Side-chain swaps in an antibody Fv against a bacterial ATPase

The target is a bacterial ATPase, or one domain of it: MNKALYIALSFLISTSVFGQKKADVTFSVRGNCGMCEEKIEAAYDVKGIVSADYDLEHEEMHVVYKTKYFNCIMCVQRLAANVGYDTQDVKANDDVYNELADCCKYRTSEQKKSCSGNH

The starting Fv, numbered sequentially along each chain, is: VH: EVQLVESGGGLVKPGGSLRLSCAASGFTFDDQRMHWVRQTPEKRLEWVATIRAGGDKKYFPDSVKGRFTISRDNAKNSLYLQMNSLRAEDTAVYYCARIYDDPYDIYITALAVWGQGTTVTVSS VL: DIVMTQTPLSLSVTPGQPASISCKSSQRLLYFDGLSRLNWYLQKPGQSPQLLIYYASTRFSGVPDRFSGSGSGTDFTLKISRVEAEDVGVYYCMQDLQFRRTFGGGTKVEIK

Predicted structure:
């Protein structure tokens, strides 16, 4: 009984925003090491981002943001791409990608890599 | 007027605990990530904690990680720093701080708004 | 961590004369947008730090134009074209390229 009510209520709540508009999105972001995770999450330390959590294992980014500052999901994805990480809809600039540490070169490796922690 | 007011400083023995508060006014607090920065008696400035606007992500330098916890109550426009296992080297003036909120540039992260500070002294 | 090195440690200046403060970082502070993540602060006696310069060379709102910042890469300079009595205090550089912000050791400026 309560589960059916929660599903209906959560669907209705997700469409109701008053006085402040937030969006809750999930999208893919390439990454293959713990250094990638830290750098990807740090790229979201900008105005308008309420929270940003990257799941390295699943290469998945979950972002809550204020729609006043970002009016499209690709705009939010671009934050990761700007620091070298391809997203599902936005490719990082090749020069920025090539400056990543070798252990973070996800375009040329299918497997997760262990970085030695070099900065 | 944008204001940050710290409180809760005092004298505490090594190994003790202290909780600092920062009252924020004049801006939308739940839009802003918040920071703690301390100034040692030698006048060195050290970043000590950051919390995102939603309160779900927290960052610390290694010098305080595991001993300090940052939290916020967005309904009360309040920021907190819980300091445990205090050491003599934690003696400092503690400031809360907010970044420059420029409507035209979301990438600015310079710390533009600072409170007056609250003094923590860790001494036997 | 990015190490920030300021020189000189202290500076005595005759009123109306220029002053120059150096800040060097242990790695480049350039971000993807072509701007350096280098900031300058002044802490006047008995006060909290106040922001003077961000992006290495952009003056914060209300900061007099006698303050100017320059530099790129790892070498940065704050200049005060004509030092006034109200400019006394300790000057700090700070990098925010990383979320792990680090400060220079400070430069004390006083009037002789």
């Amino acid at each position: 009984m309560n589960k059916a009510l929660y599903i209906a209520l959560s669907f209705l709540i997700s469409t109701s925003v008053f006085g402040q508009k937030k969006a809750d999105v999930t999208f893919s972001v390439r990454g293959n090491c713990g250094m990638c995770e830290e750098k990807i999450e740090a790229a979201y330390d900008v105005k308008g981002i309420v929270s940003a959590d990257y799941d390295l294992e699943h290469e998945e980014m979950h972002v809550v943001y204020k729609t006043k500052y970002f009016n499209c999901i690709m705009c939010v994805q671009r934050l990761a791409a700007n620091v070298g990480y391809d997203t599902q809809d936005v490719k990082a600039n090749d020069d920025v990608y090539n400056e990543l540490a070798d252990c973070c070169k996800y375009r040329t490796s299918e497997q997760k890599k262990s970085c030695s922690g070099n900065h | 007027e944008v204001q940050l007011v710290e409180s809760g400083g005092g004298l505490v023995k090594p190994g003790g605990s202290l909780r600092l508060s920062c009252a924020a006014s004049g801006f939308t607090f739940d839009d802003q990530r918040m920071h703690w920065v301390r100034q040692t008696p030698e006048k060195r400035l050290e970043w000590v904690a950051t919390i995102r606007a939603g309160g779900d992500k927290k960052y610390f330098p290694d010098s305080v990680k595991g001993r300090f916890t940052i939290s916020r109550d967005n309904a009360k426009n309040s920021l907190y720093l819980q300091m445990n296992s205090l050491r003599a080297e934690d003696t400092a003036v503690y400031y809360c701080a907010r970044i420059y909120d420029d409507p035209y540039d979301i990438y600015i992260t310079a710390l533009a708004v600072w409170g007056q500070g609250t003094t923590v002294t860790v001494s036997s | 961590d990015i190490v920030m090195t300021q020189t000189p440690l202290s500076l005595s200046v005759t009123p109306g004369q220029p002053a120059s403060i150096s800040c060097k970082s242990s790695q480049r502070l350039l971000y993807f947008d072509g701007l350096s993540r280098l900031n300058w602060y002044l802490q006047k006696p008995g006060q909290s730090p106040q922001l003077l310069i961000y992006y290495a060379s952009t003056r914060f709102s209300g900061v007099p134009d006698r303050f100017s910042g320059s530099g790129s890469g790892t070498d940065f300079t704050l200049k005060i074209s004509r030092v006034e009595a109200e400019d006394v205090g300790v000057y700090y550089c700070m990098q925010d390229l990383q979320f792990r912000r680090t400060f220079g050791g400070g430069t004390k400026v006083e009037i002789k």

Every structure and every verdict on binding here comes from computation, not measurement.

Candidate 1. The swap is A to G at heavy-chain position 53, and predicted binding holds. In CDR-H2, alanine only grazes target V50, whereas glycine makes a backbone hydrogen bond with it. Target D45 trades a salt bridge with heavy-chain R52 for one with light-chain R101, so gains and losses may cancel. The starting design remains the parent, the best design so far.

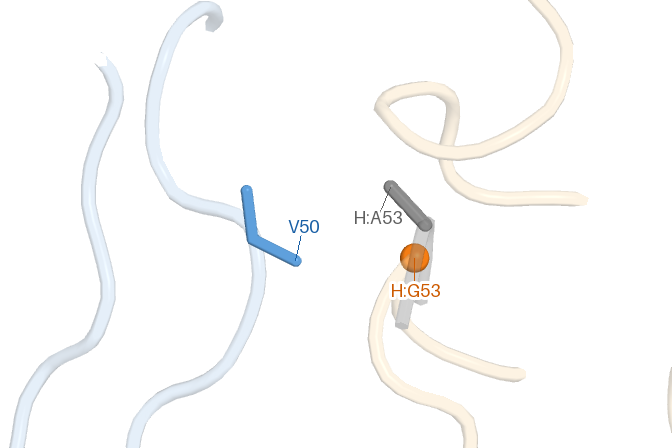
Heavy-chain A to G at position 53 beside target V50, with the old side chain gray, the new one orange and target residues blue. The close-ups each come from a single predicted structure, whose polar contacts are dashed; the discussion ignores those that don't recur across predictions.

Candidate 2. Swapping Y to I at light-chain position 31 is predicted to destabilize the complex. The CDR-L1 tyrosine rests against target V83, and the variant cannot be placed reliably. A shorter, branched side chain may fail to cover that hydrophobic surface as the ring does. The tyrosine stays.

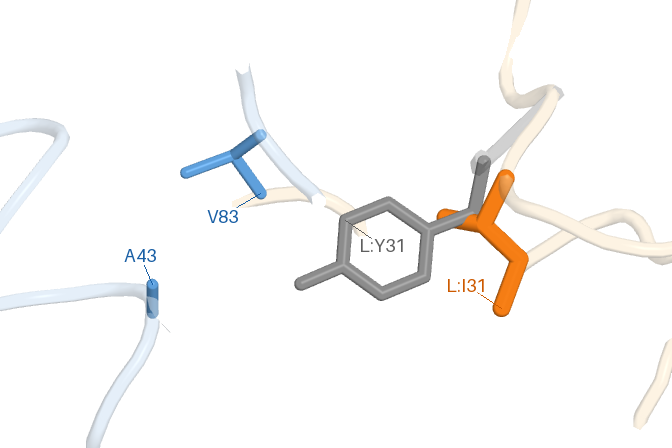
Light-chain Y to I at position 31, laid onto the parent's pose, with target A43 and V83.

Candidate 3. Prediction places F to L at light-chain position 32 below the parent. The CDR-L1 phenylalanine lies against target N82, while the leucine variant yields no trustworthy structure and is set aside. Hydrophobic character alone is apparently not what this polar neighbor needs.

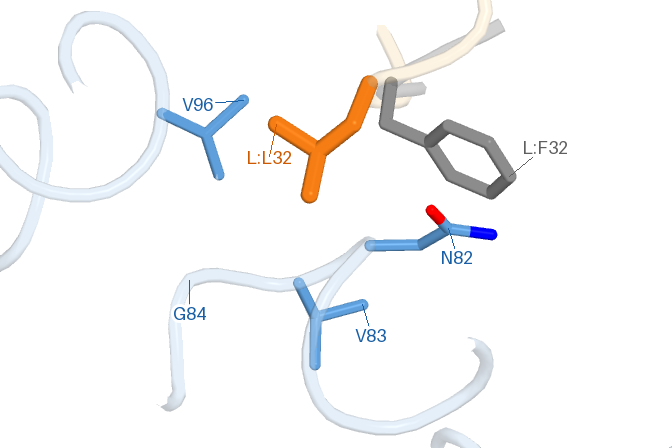
Light-chain F to L at position 32, with target N82, V83, G84 and V96.

Candidate 4. Once R is swapped to T at light-chain position 37, the modelled interaction is preserved. Neither residue touches the target consistently from this CDR-L1 site. Heavy-chain R52 loses its packing with target A52, and heavy-chain K57 its contacts with target D53, at no evident cost. The parent is unchanged.

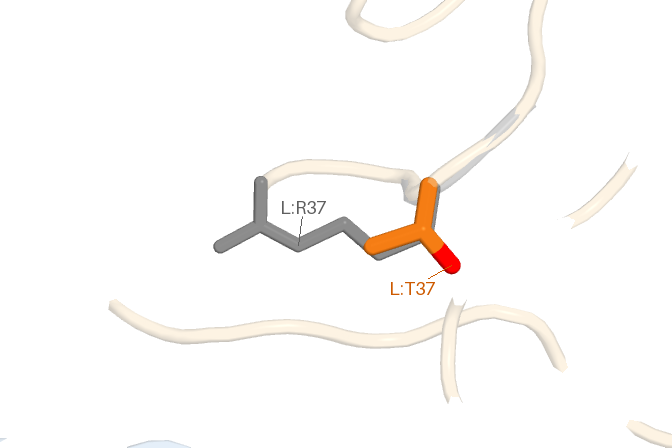
Light-chain R to T at position 37, with the parent laid onto the new pose and no target residue near enough to draw.

Candidate 5. Together, G to F at position 54, D to K at position 56 and Y to A at position 107, all heavy-chain swaps, greatly hinder predicted binding. In the parent's CDR-H2, G54 shares a backbone hydrogen bond with target V50, and D56 leans on target S51. In CDR-H3, Y107 covers target V46 and L79 and hydrogen-bonds to target N82. The variant has no dependable pose and is dropped. Crowding at the target strand or loss of the tyrosine ring could be responsible, but no single swap can be blamed.

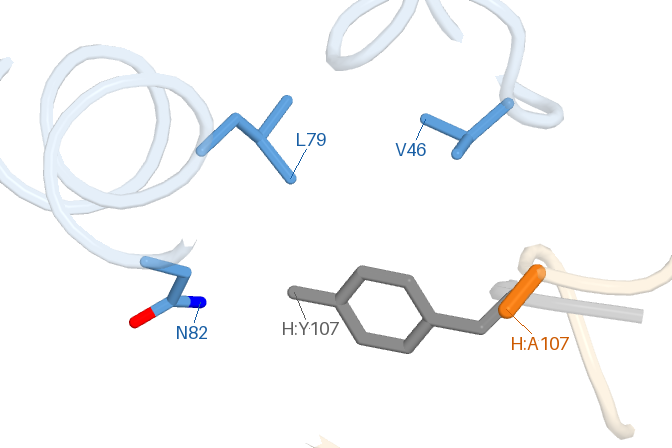
Heavy-chain Y to A at position 107, with target V46, L79 and N82.

Candidate 6. The swap is F to G at light-chain position 32, and predicted binding improves. Ring packing against target N82 gives way to a hydrogen bond between the two backbones. Light-chain Y31 also settles against N82, and light-chain R28 reaches target E99, although heavy-chain G54 and I106 lose contacts with target V50 and V46, respectively. Glycine probably lets CDR-L1 approach in a way that neither phenylalanine nor leucine allows. This candidate becomes the parent.

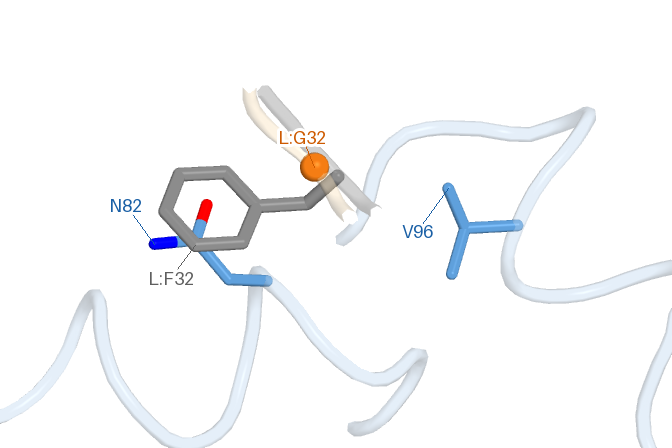
Light-chain F to G at position 32, with the earlier binder laid onto the new pose, near target N82 and V96.

Candidate 7. Swapping R to F at heavy-chain position 52 destabilizes the modelled complex. The CDR-H2 arginine hydrogen-bonds to the backbone of target E41 and A52 and forms a salt bridge with target D45. Phenylalanine instead lies against target Y44, D45, I49 and S51, while heavy-chain D30 and D31 add contacts with target K66. In this setting, the gains seem not to repay the lost polar bonds, and the parent stands.

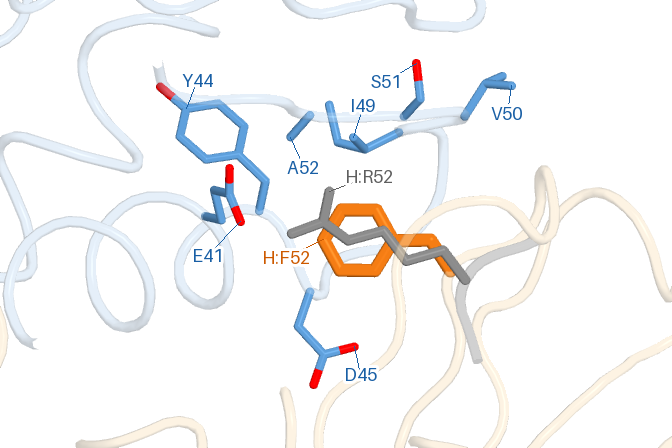
Heavy-chain R to F at position 52, with target E41, Y44, D45 and I49 through A52.

Candidate 8. Prediction places the combination of Q to F at heavy-chain position 32, R to F at heavy-chain position 52 and D to S at light-chain position 96 above the parent. In CDR-H1, F32 packs against target K47, which glutamine only brushes. Heavy-chain F52 exchanges arginine's hydrogen bonds for packing along target I49 through A52. Light-chain position 96, in CDR-L3, makes no lasting contact before or after. Since F52 alone fares worse, one or both companions presumably tip the balance. All three swaps carry forward.

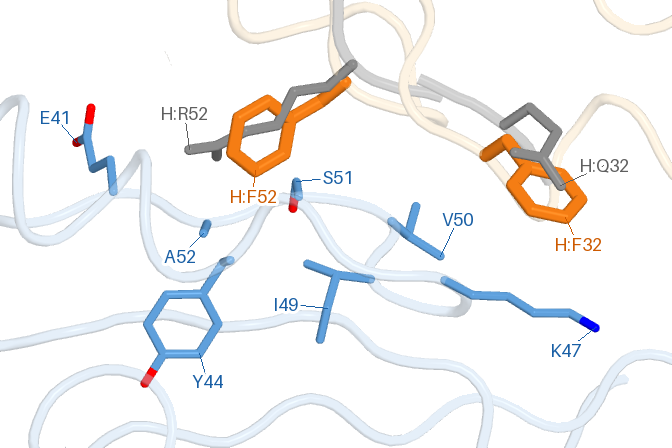
Heavy-chain R to F at position 52 and Q to F at position 32, with target E41, Y44, K47 and I49 through A52.

Candidate 9. Once R is swapped to A at heavy-chain position 33, the predicted interaction is greatly strengthened. The CDR-H1 arginine hydrogen-bonds to the backbone of target Y44 and both packs and pairs its charge with target D45. Alanine hardly reaches D45, and heavy-chain D56 gains a hydrogen bond to target S51. These contacts do not explain so large a gain, though arginine may be costly to fit and strip of water here. This candidate becomes the parent.

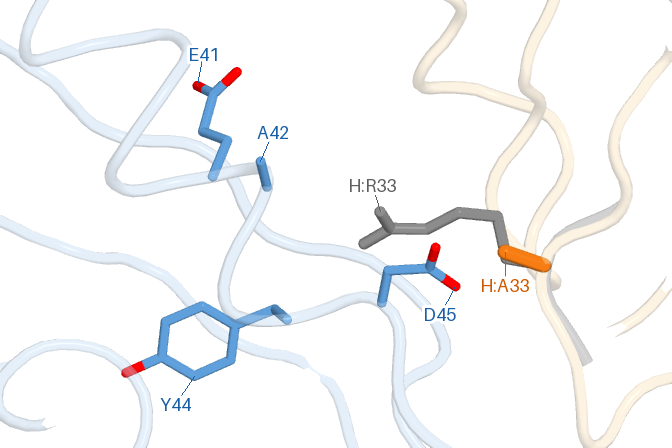
Heavy-chain R to A at position 33, with target E41, A42, Y44 and D45.

Candidate 10. For this binder, F to H at light-chain position 99 is predicted to be binding-neutral. Histidine keeps the CDR-L3 packing against target E38 and A42 and adds a hydrogen bond to E38. Either flat ring seems to suit this helix face, and the parent keeps phenylalanine.

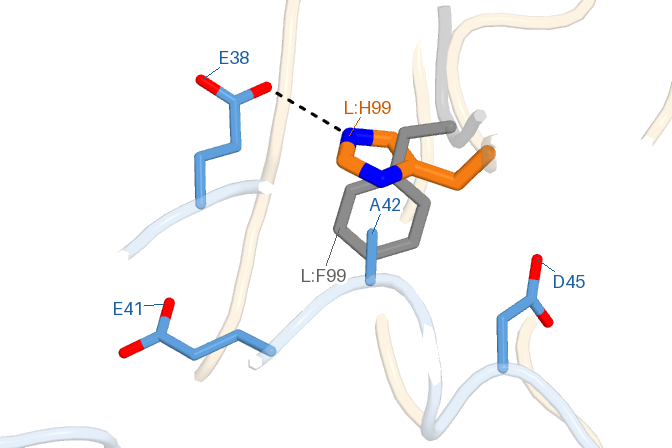
Light-chain F to H at position 99, with target E38, E41, A42 and D45.

Candidate 11. The swap is D to V at heavy-chain position 56, and computed binding holds. Valine gives up the hydrogen bond to target S51 and finds no steady partner, which suggests that this bond contributes little. The swap is not kept.

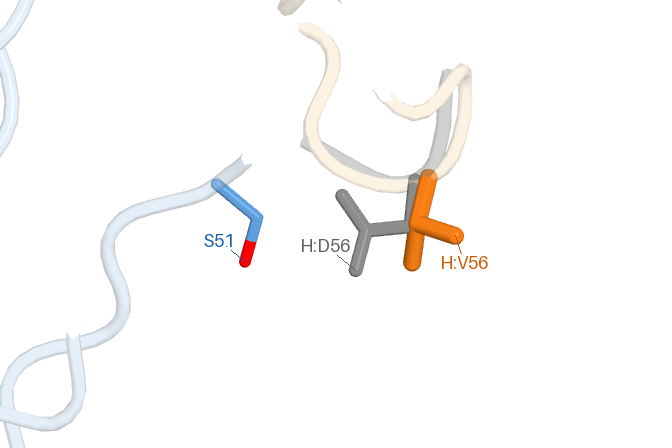
Heavy-chain D to V at position 56, with target S51.

Candidate 12. Swapping F to A at heavy-chain position 32 leaves the predicted stability of the complex about the same. Alanine scarcely meets target K47, and heavy-chain D31 also loses its packing there. Heavy-chain I99 now contacts K47 and heavy-chain I106 meets target Y69, perhaps compensating for the missing ring. The parent stands.

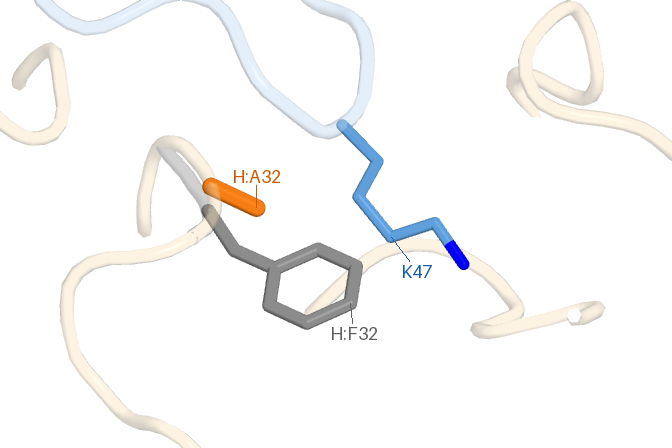
Heavy-chain F to A at position 32, with target K47.

Candidate 13. Prediction places Q to Y at light-chain position 98 level with the parent. From CDR-L3, glutamine skims target K39 and tyrosine skims target A42. Neither appears engaged enough to matter, and glutamine stays.

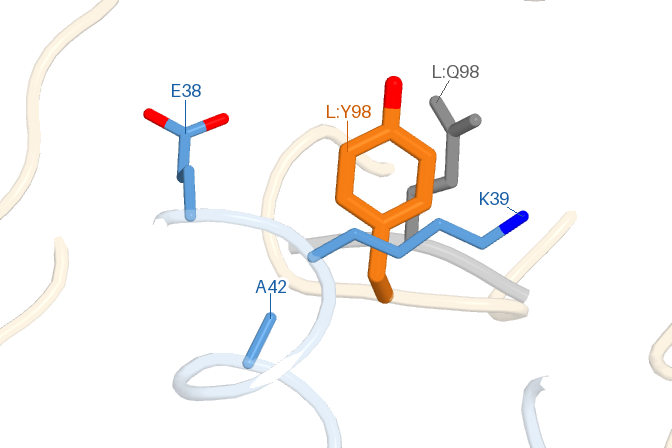
Light-chain Q to Y at position 98, with target E38, K39 and A42.

Candidate 14. Once the heavy-chain swaps F to V at position 32, F to W at position 52 and K to T at position 57 are made, the predicted interaction is severely undermined. In the parent, F32 contacts target K47, F52 fits against target Y44, S51 and A52, and K57 forms salt bridges with target E41 and D53. No credible pose emerges for the variant, which is dropped. Because position 32 tolerates alanine, tryptophan's bulk or the lost lysine charge is the likelier cause, but neither is tested alone.

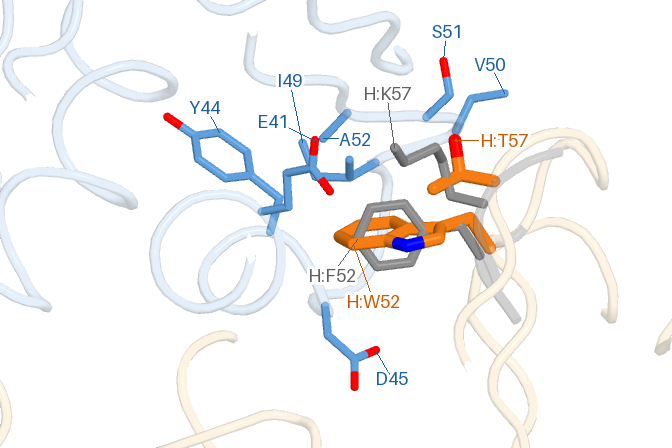
Heavy-chain F to W at position 52 and K to T at position 57, with target E41, Y44, D45 and I49 through A52.

Candidate 9 ranks highest, with predicted binding far better than the start. It carries heavy-chain F32, A33 and F52 with light-chain G32 and S96: VH: EVQLVESGGGLVKPGGSLRLSCAASGFTFDDFAMHWVRQTPEKRLEWVATIFAGGDKKYFPDSVKGRFTISRDNAKNSLYLQMNSLRAEDTAVYYCARIYDDPYDIYITALAVWGQGTTVTVSS VL: DIVMTQTPLSLSVTPGQPASISCKSSQRLLYGDGLSRLNWYLQKPGQSPQLLIYYASTRFSGVPDRFSGSGSGTDFTLKISRVEAEDVGVYYCMQSLQFRRTFGGGTKVEIK

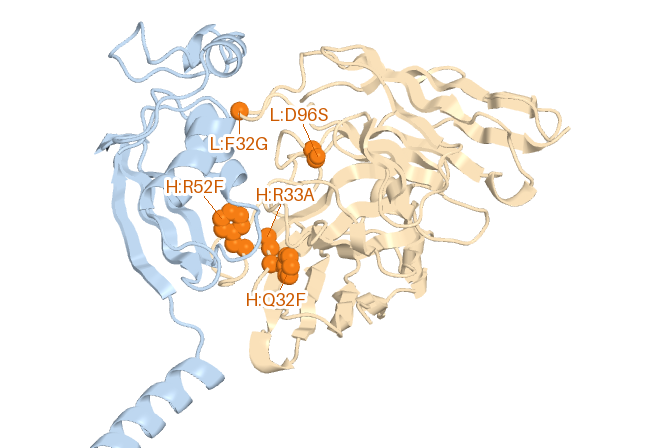
The final complex, with the target pale blue, the binder pale orange and side chains that differ from the start as orange spheres.

The predictions favor a binder that complements the target's charges. Acidic heavy-chain D30, D31 and D101 meet target K66 and K47, while basic heavy-chain K57 and light-chain R100 and R101 meet target E38, E41, D45 and D53. Rings supply much of the packing: heavy-chain Y107 on target L79, light-chain Y31 on target N82 and V83, and phenylalanine or histidine at light-chain position 99 on target E38 and A42. Phenylalanine at heavy-chain position 52 is favored only alongside its companion swaps.

Small residues are preferred at two sites, alanine at heavy-chain position 33 and glycine at light-chain position 32. The predictions disfavor arginine at the former, leucine at the latter and isoleucine at light-chain position 31. They also weigh strongly against combinations that add bulk to CDR-H2 while removing heavy-chain Y107 or K57.